Shaping a minibinder for a Brachyspira protein

How does a helical binder grip a surface where greasy side chains and tyrosine rings lie among charged groups and glycines that offer only backbone? It must bury nonpolar atoms while finding partners for the polar groups it takes out of water. Our target, a reverse transcriptase domain-containing protein from Brachyspira, poses this problem to a 94-residue minibinder.

Target sequence: MPDPLEDEGIEREVEKILLLGNDDENSLNMLDNLRRAILDLNLDLSIKYTDSKGTMSYYGVMTLPALIVNDELISYGEVLDREKIVNILKEKL

Starting binder sequence: SSEKLRSLFMRLFDTAEKGDDKEGERIIKEIAKRLEGVSEKLAIKHLRRMFKNFKKQPEKFSKEKIEKAIKEADENFENYLENIIEGVKEDERQ

Co-folded model of the target and the binder:
């Protein structure tokens, strides 16, 4: 059995809410929808917003925007509306 | 070639949906041999993590969704390959 401590993998923080996006309209609309959904649920959480290629690779993301919640890929290549995000966050958090 | 890599990734997604670990490992090694500019050993390790993630969420990586993404932008798959190569290089730098 290998050592249960993985060297570099353990040092990466697992964000509760991670949004992969860039400066295009779809990414920014998704970010706005996500912010509003967080407010609707009165959650005290921040969004990690990044366009890191290594992060895209790690999660297998081919198209943006992409939403990851608690290390689980929720969607990619689409803009989720506010209500759908609220329901997703209720389920995953 | 990019066309061969695309075919291998489509098969990998299908294999993850079926949960066939033995076939998945075979495809991962074939992809790793074709990724230029990166350690084959580290590419295998990175691809294994991706495959594990694909298996957890097969509906996110269905053939229909992947083909739609590629059709919407001819460059999406090439960018995907570059992202994978960069991810392996990040692993290399420790």
């Amino acid at each position: 059995m290998p050592d249960p401590l993985e060297d570099e993998g353990i040092e990466r923080e697992v964000e509760k809410i991670l949004l992969l996006g860039n400066d295009d309209e779809n990414s920014l609309n998704m970010l706005d929808n996500l912010r509003r959904a967080i407010l609707d649920l009165n959650l005290d959480l921040s969004i990690k917003y990044t366009d890191s290629k290594g992060t895209m690779s790690y999660y297998g993301v081919m198209t943006l925007p992409a939403l990851i919640v608690n290390d689980e890929l929720i969607s990619y290549g689409e803009v989720l509306d506010r209500e759908k995000i609220v329901n997703i966050l209720k389920e995953k958090l | 070639s990019s066309e061969k890599l695309r075919s291998l990734f489509m098969r990998l997604f299908d294999t993850a949906e079926k949960g066939d670990d033995k076939e998945g490992e075979r495809i991962i090694k074939e992809i790793a041999k074709r990724l230029e500019g990166v350690s084959e050993k580290l590419a295998i390790k990175h691809l294994r993590r991706m495959f594990k993630n694909f298996k957890k969420q097969p509906e996110k990586f269905s053939k229909e969704k992947i083909e739609k993404a590629i059709k919407e932008a001819d460059e999406n798959f090439e960018n995907y390959l570059e992202n994978i190569i960069e991810g392996v290089k990040e692993d290399e730098r420790q």

All structures and binding outcomes here are predicted by computation; none is measured. Each design is made from, and compared with, the best so far, called the working design. Residues belong to the binder unless marked as the target's.

We first assess F54->T/N76->K/I84->N, which is predicted to underperform the starting design. Originally, F54 in helix 3 rests on target G60, loop residue N76 grazes target M62 and T63, and I84 in helix 5 grazes target S57. The variant cannot be placed reliably on the target, so its new contacts are unknown.

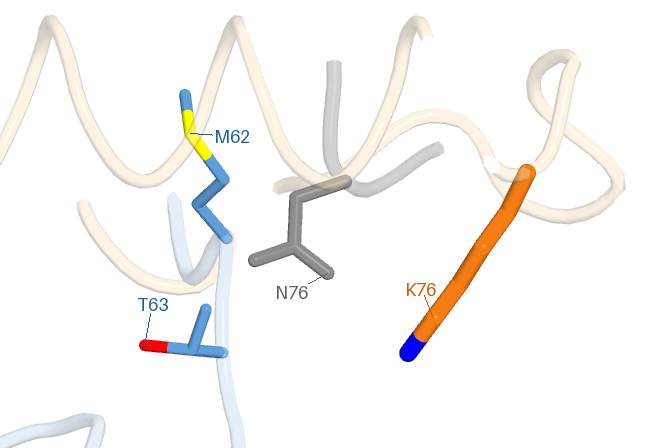
N76->K overlaid on the earlier pose near target M62 and T63, with the old side chain gray, the new one orange and target residues blue. Each close-up shows one of several predicted models, with close polar atoms joined by dashes; a bond that most other predictions lack is treated as absent in the text.

For F61->Y/Y80->R, the computed verdict is an impaired binder. Loop residue F61 lies against target G60 and L73, and Y80 in helix 5 against target G60 and M62. Adding a hydroxyl and a charge may disturb this largely nonpolar packing, though no dependable pose emerges to show it.

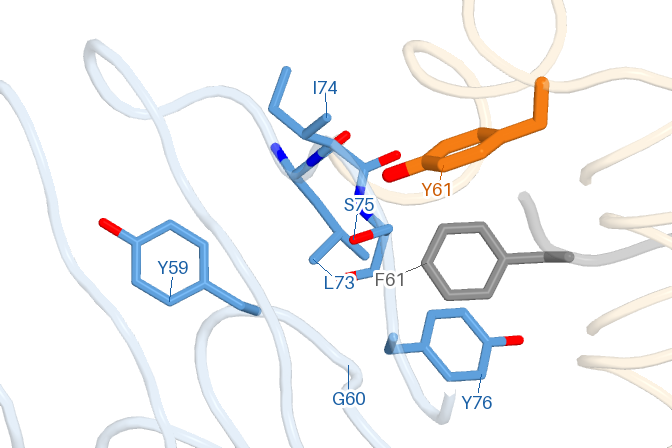
F61->Y overlaid on the earlier pose near target G60, L73 and Y76.

With I66->K/N83->L/E90->T, predicted affinity goes down, and the binder's placement becomes uncertain. Lysine puts a charge where I66 in helix 4 meets target M62. In helix 5, N83 touches target K53 and hydrogen-bonds through its backbone to target S57, while E90 skims target R12 and G54. Any of the mutations could be responsible.

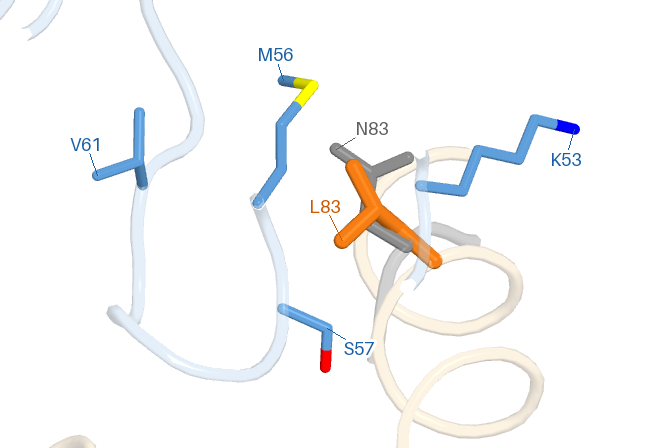
N83->L with target K53, M56, S57 and V61.

As a variant of the working design, Q57->Y/I84->A is modelled as a weaker binder, without a trustworthy pose. Q57 in helix 3 lies along target E72 and L73 and hydrogen-bonds to the latter's backbone. A rigid tyrosine may not reproduce that bond, and alanine also trims the side chain near target S57.

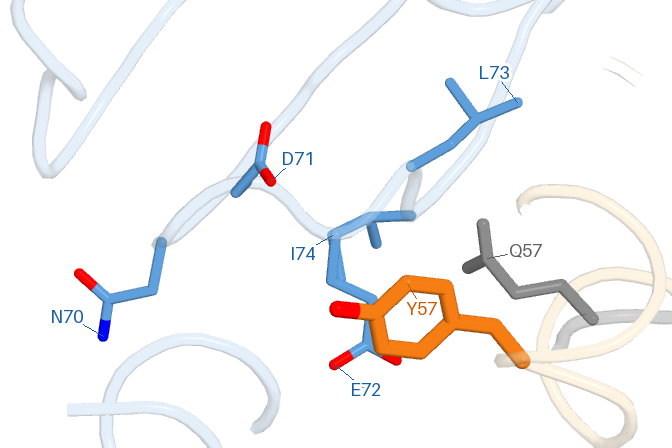
Q57->Y overlaid on the earlier pose near target E72, L73 and I74.

Given I70->L/Y80->F/G87->A, the variant is expected to roughly equal the working design. L70 in helix 4 settles against target M62, which isoleucine only brushes, and A87 stays in marginal contact with target G54 and S57. F80 keeps the packing against target G60 and M62, suggesting that the tyrosine hydroxyl is dispensable. These mutations are not carried forward.

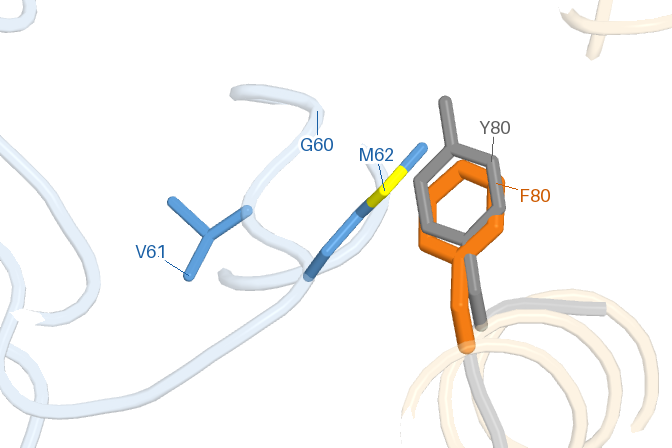
Y80->F with target G60, V61 and M62.

Assessing F54->I/K56->E, we find it predicted to underperform. In helix 3, a branched side chain replaces the ring on target G60, and an acid replaces the lysine just within reach of target D71. Charge repulsion is plausible, but the variant's position is too uncertain to tell.

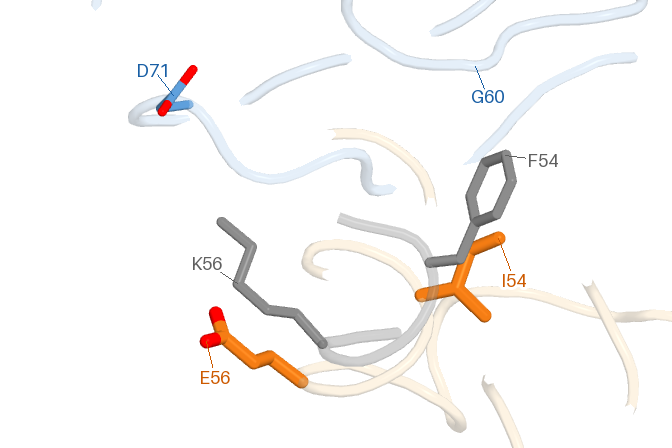
F54->I/K56->E overlaid on the earlier pose near target G60 and D71.

The modelled verdict on Y80->R/E90->I is impaired binding, with no settled pose. E90 has only slight contact with target R12 and G54, whereas Y80 covers target G60 and M62. Arginine at position 80 has now accompanied two losses, hinting that it substitutes poorly for the ring, although neither design isolates it.

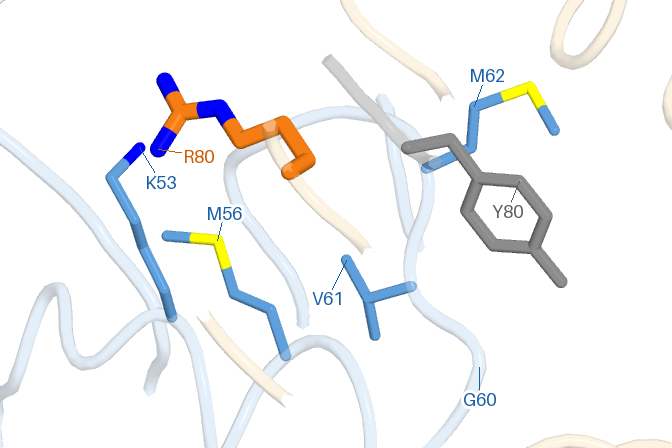
Y80->R overlaid on the earlier pose near target K53, G60 and M62.

For Y80->W/I84->D, computed affinity falls. Tryptophan may be too bulky beside target G60 and M62, where phenylalanine is tolerated. Alternatively, aspartate, a poor helix former, may unsettle helix 5 near target S57. Lacking a reliable complex, we cannot choose.

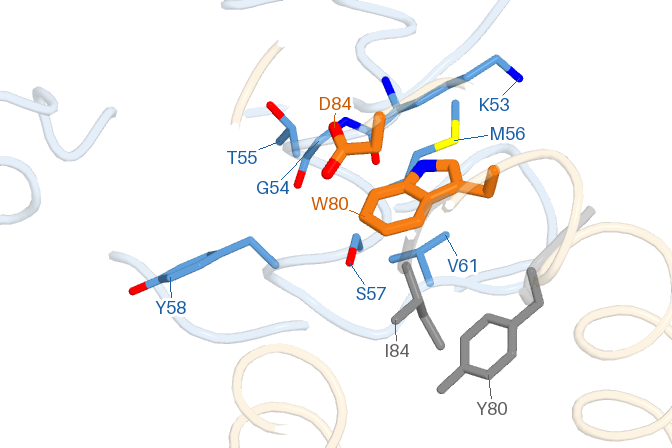
Y80->W/I84->D overlaid on the earlier pose near target K53, M56 and S57.

The variant M50->R/Q57->A/A69->S is a weaker binder in prediction, and its docking is unresolved. Alanine cannot make the side-chain hydrogen bond from Q57 to target L73. The other mutations alter light contacts, those of M50 in helix 3 with target S57 and Y58 and of A69 in helix 4 with target M62. The starting sequence remains the working design.

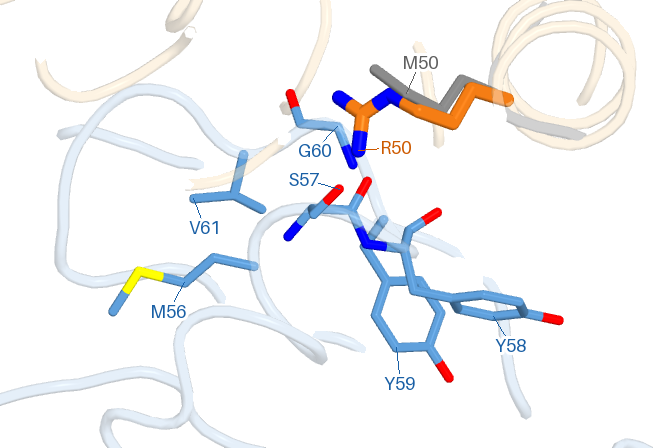
M50->R overlaid on the earlier pose near target S57, Y58 and Y59.

Given F54->R/Q57->V, the variant is expected to far surpass the working design. R54 keeps the contact with target G60, adds a hydrogen bond to its backbone and reaches target M62. Arginine suits such a loop because its stem can pack while its tip donates to a carbonyl. V57 gives up the bond to target L73 and only brushes target L73 and Y76.

The binder also shifts. K45 in helix 3 gains packing against target G9 and I10 and a backbone-to-backbone hydrogen bond with the latter, while K60 leaves target I74, I66 leaves target M62 and Y80 leaves target G60. Since other replacements at positions 54 and 57 accompany losses, the gain may depend on this particular pair and its new pose. Both mutations enter the working design.

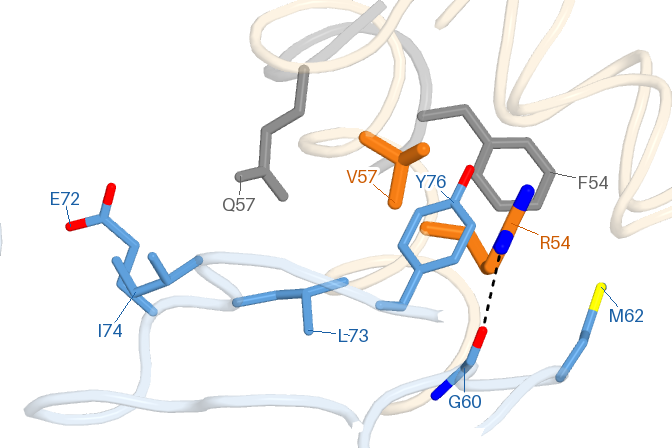
F54->R/Q57->V with target G60, M62, L73 and Y76.

On assessment, D21->V/R49->A/E90->D is predicted to underperform the new working design by a wide margin. In the shifted pose, R49 in helix 3 forms salt bridges with target E8 and E11 and hydrogen-bonds to target Y58 and the backbone of target E8 and I10. Alanine retains only packing against target Y58. The shorter D90 loses glutamate's salt bridge to target R12 and hydrogen bond to target S52. Position 21 in helix 2 makes no lasting contact either way, so the lost polar networks are the likelier cause.

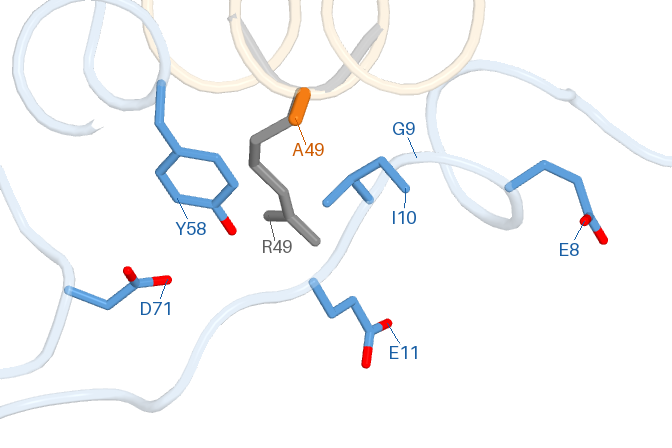
R49->A with target E8, I10, E11 and Y58.

For A69->S/E72->Y/N79->E, the computed verdict is an improved binder. In helix 4, Y72 lies against target T63, which glutamate hardly reaches, while S69 keeps alanine's contact with target Y76 but loses target M62. In helix 5, E79 gives up a faint contact with target K53. The ring's added packing may explain the gain, but it is not tested alone. All three mutations are carried forward.

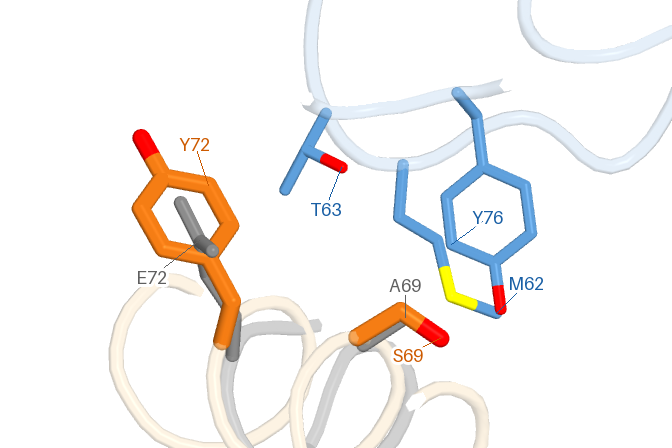
A69->S/E72->Y with target M62, T63 and Y76.

With K45->R/N53->I/D91->E, predicted affinity drops sharply. R45 moves to target D7, abandoning the backbone pairing with target I10. I53 in helix 3 still touches target Y59 but cannot make asparagine's hydrogen bond to the backbone of target Y58. E91 in helix 5 loses aspartate's packing against target I10 and salt bridge to target R12. R49 also releases target I10, suggesting that the hold on this loop loosens as a whole.

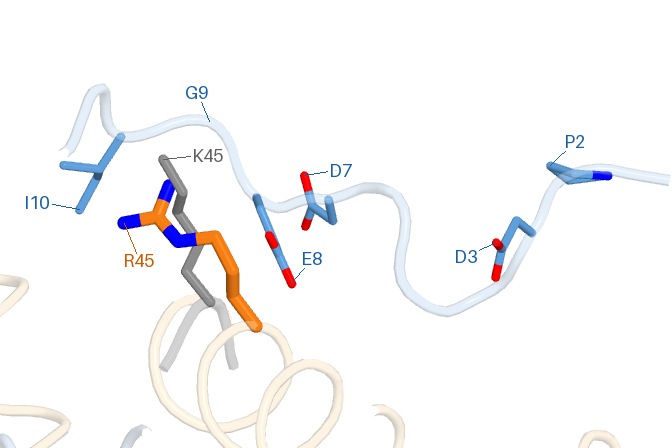
K45->R with target D7, E8, G9 and I10.

As a variant of the working design, V57->K/D91->E is modelled as a far weaker binder. K57 gains a hydrogen bond to the backbone of target G60, but E91 again disengages from target I10 and R12. K45 and R49 lose their bonds to the backbone of target I10, and F13 in helix 1 leaves target M62. The new bond apparently cannot repay these losses.

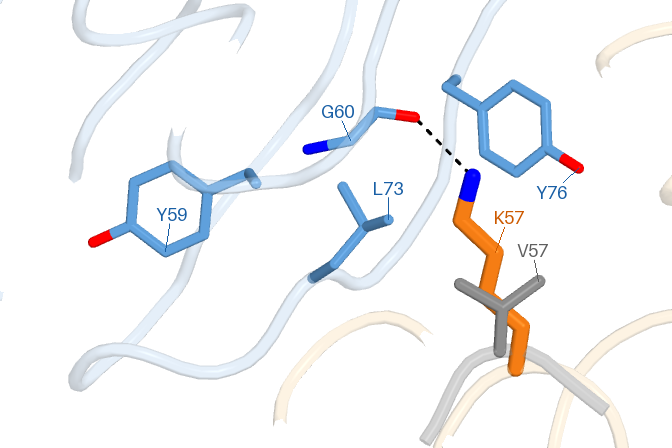
V57->K with target Y59, G60, L73 and Y76.

Given T15->S/V57->K/D91->E, the variant is expected to fall far short of the working design. Position 15 in helix 1 has no stable target contact before or after. K57 bonds to target G60 and leans on target Y76, yet E91 detaches and the same bonds to target I10 vanish. D91->E is common to three large losses, so one extra methylene may spoil the fit, though it never appears alone.

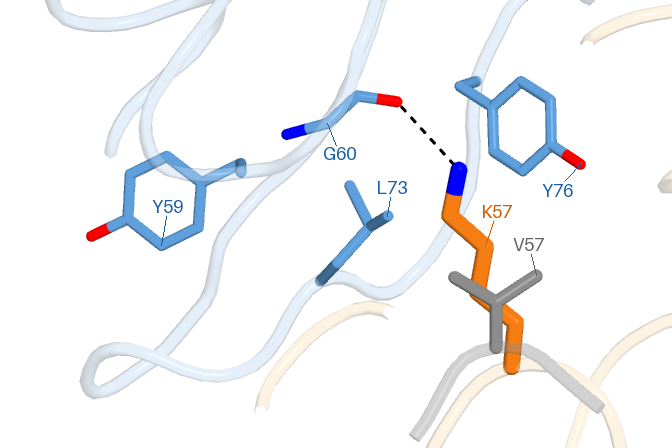
V57->K in this design, beside target Y59, G60, L73 and Y76.

We assess K52->R/E86->T, and it is predicted to underperform the working design. Neither residue at position 52 in helix 3 holds the target steadily, and T86 in helix 5 keeps the contact with target K53. E90 loses a hydrogen bond to the backbone of target G54, but the mutated residues' own contacts do not explain the result.

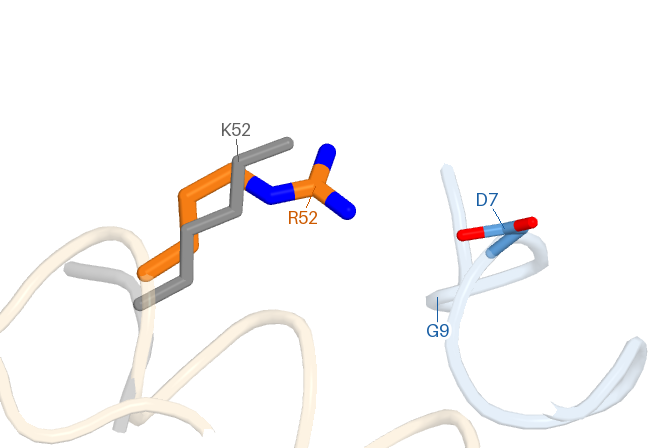
K52->R with target D7 and G9.

The best design overall carries F54->R/Q57->V/A69->S/E72->Y/N79->E. It is predicted to bind far better than the start, with a confidently modelled interface.

Final binder sequence: SSEKLRSLFMRLFDTAEKGDDKEGERIIKEIAKRLEGVSEKLAIKHLRRMFKNRKKVPEKFSKEKIEKSIKYADENFEEYLENIIEGVKEDERQ

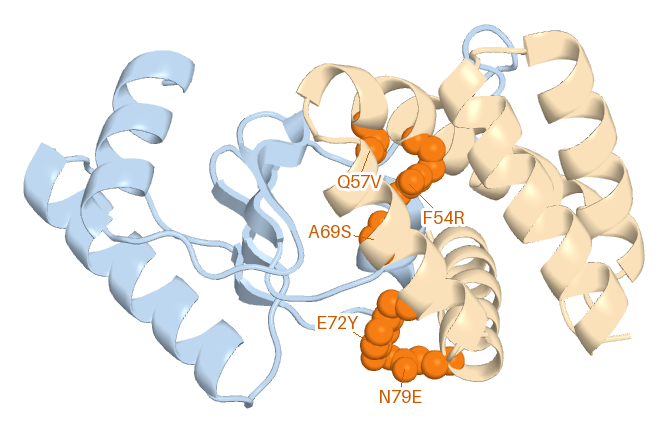
The final complex, with the target pale blue, the binder pale orange and side chains that differ from the start as orange spheres.

What does this target want? The predictions favor a binder that hydrogen-bonds to its backbone, chiefly from helix 3: the K45 main chain and R49 to target I10, N53 to target Y58, and R54, introduced together with valine at 57, to target G60. They also favor complementary charges, with R48, K60 and K65 facing target E8, E72 and E78, E82 facing target K53, and E90 and D91 facing target R12. Nonpolar surfaces complete the fit: F13, I70, A73 and an aromatic ring at 80 surround target M62, F61 covers the target strand from L73 to Y76, and Y72 meets target T63.

Because mutations come in groups, the cautions are inferences. The predictions disfavor stripping the polar side chains at 49 and 53, exchanging acid lengths at 90 and 91, lysine at 57 and, in the starting pose, arginine or tryptophan at 80. Above all, they favor preserving the hold on the target loop from E8 to R12, which is disrupted in every one of the largest predicted losses.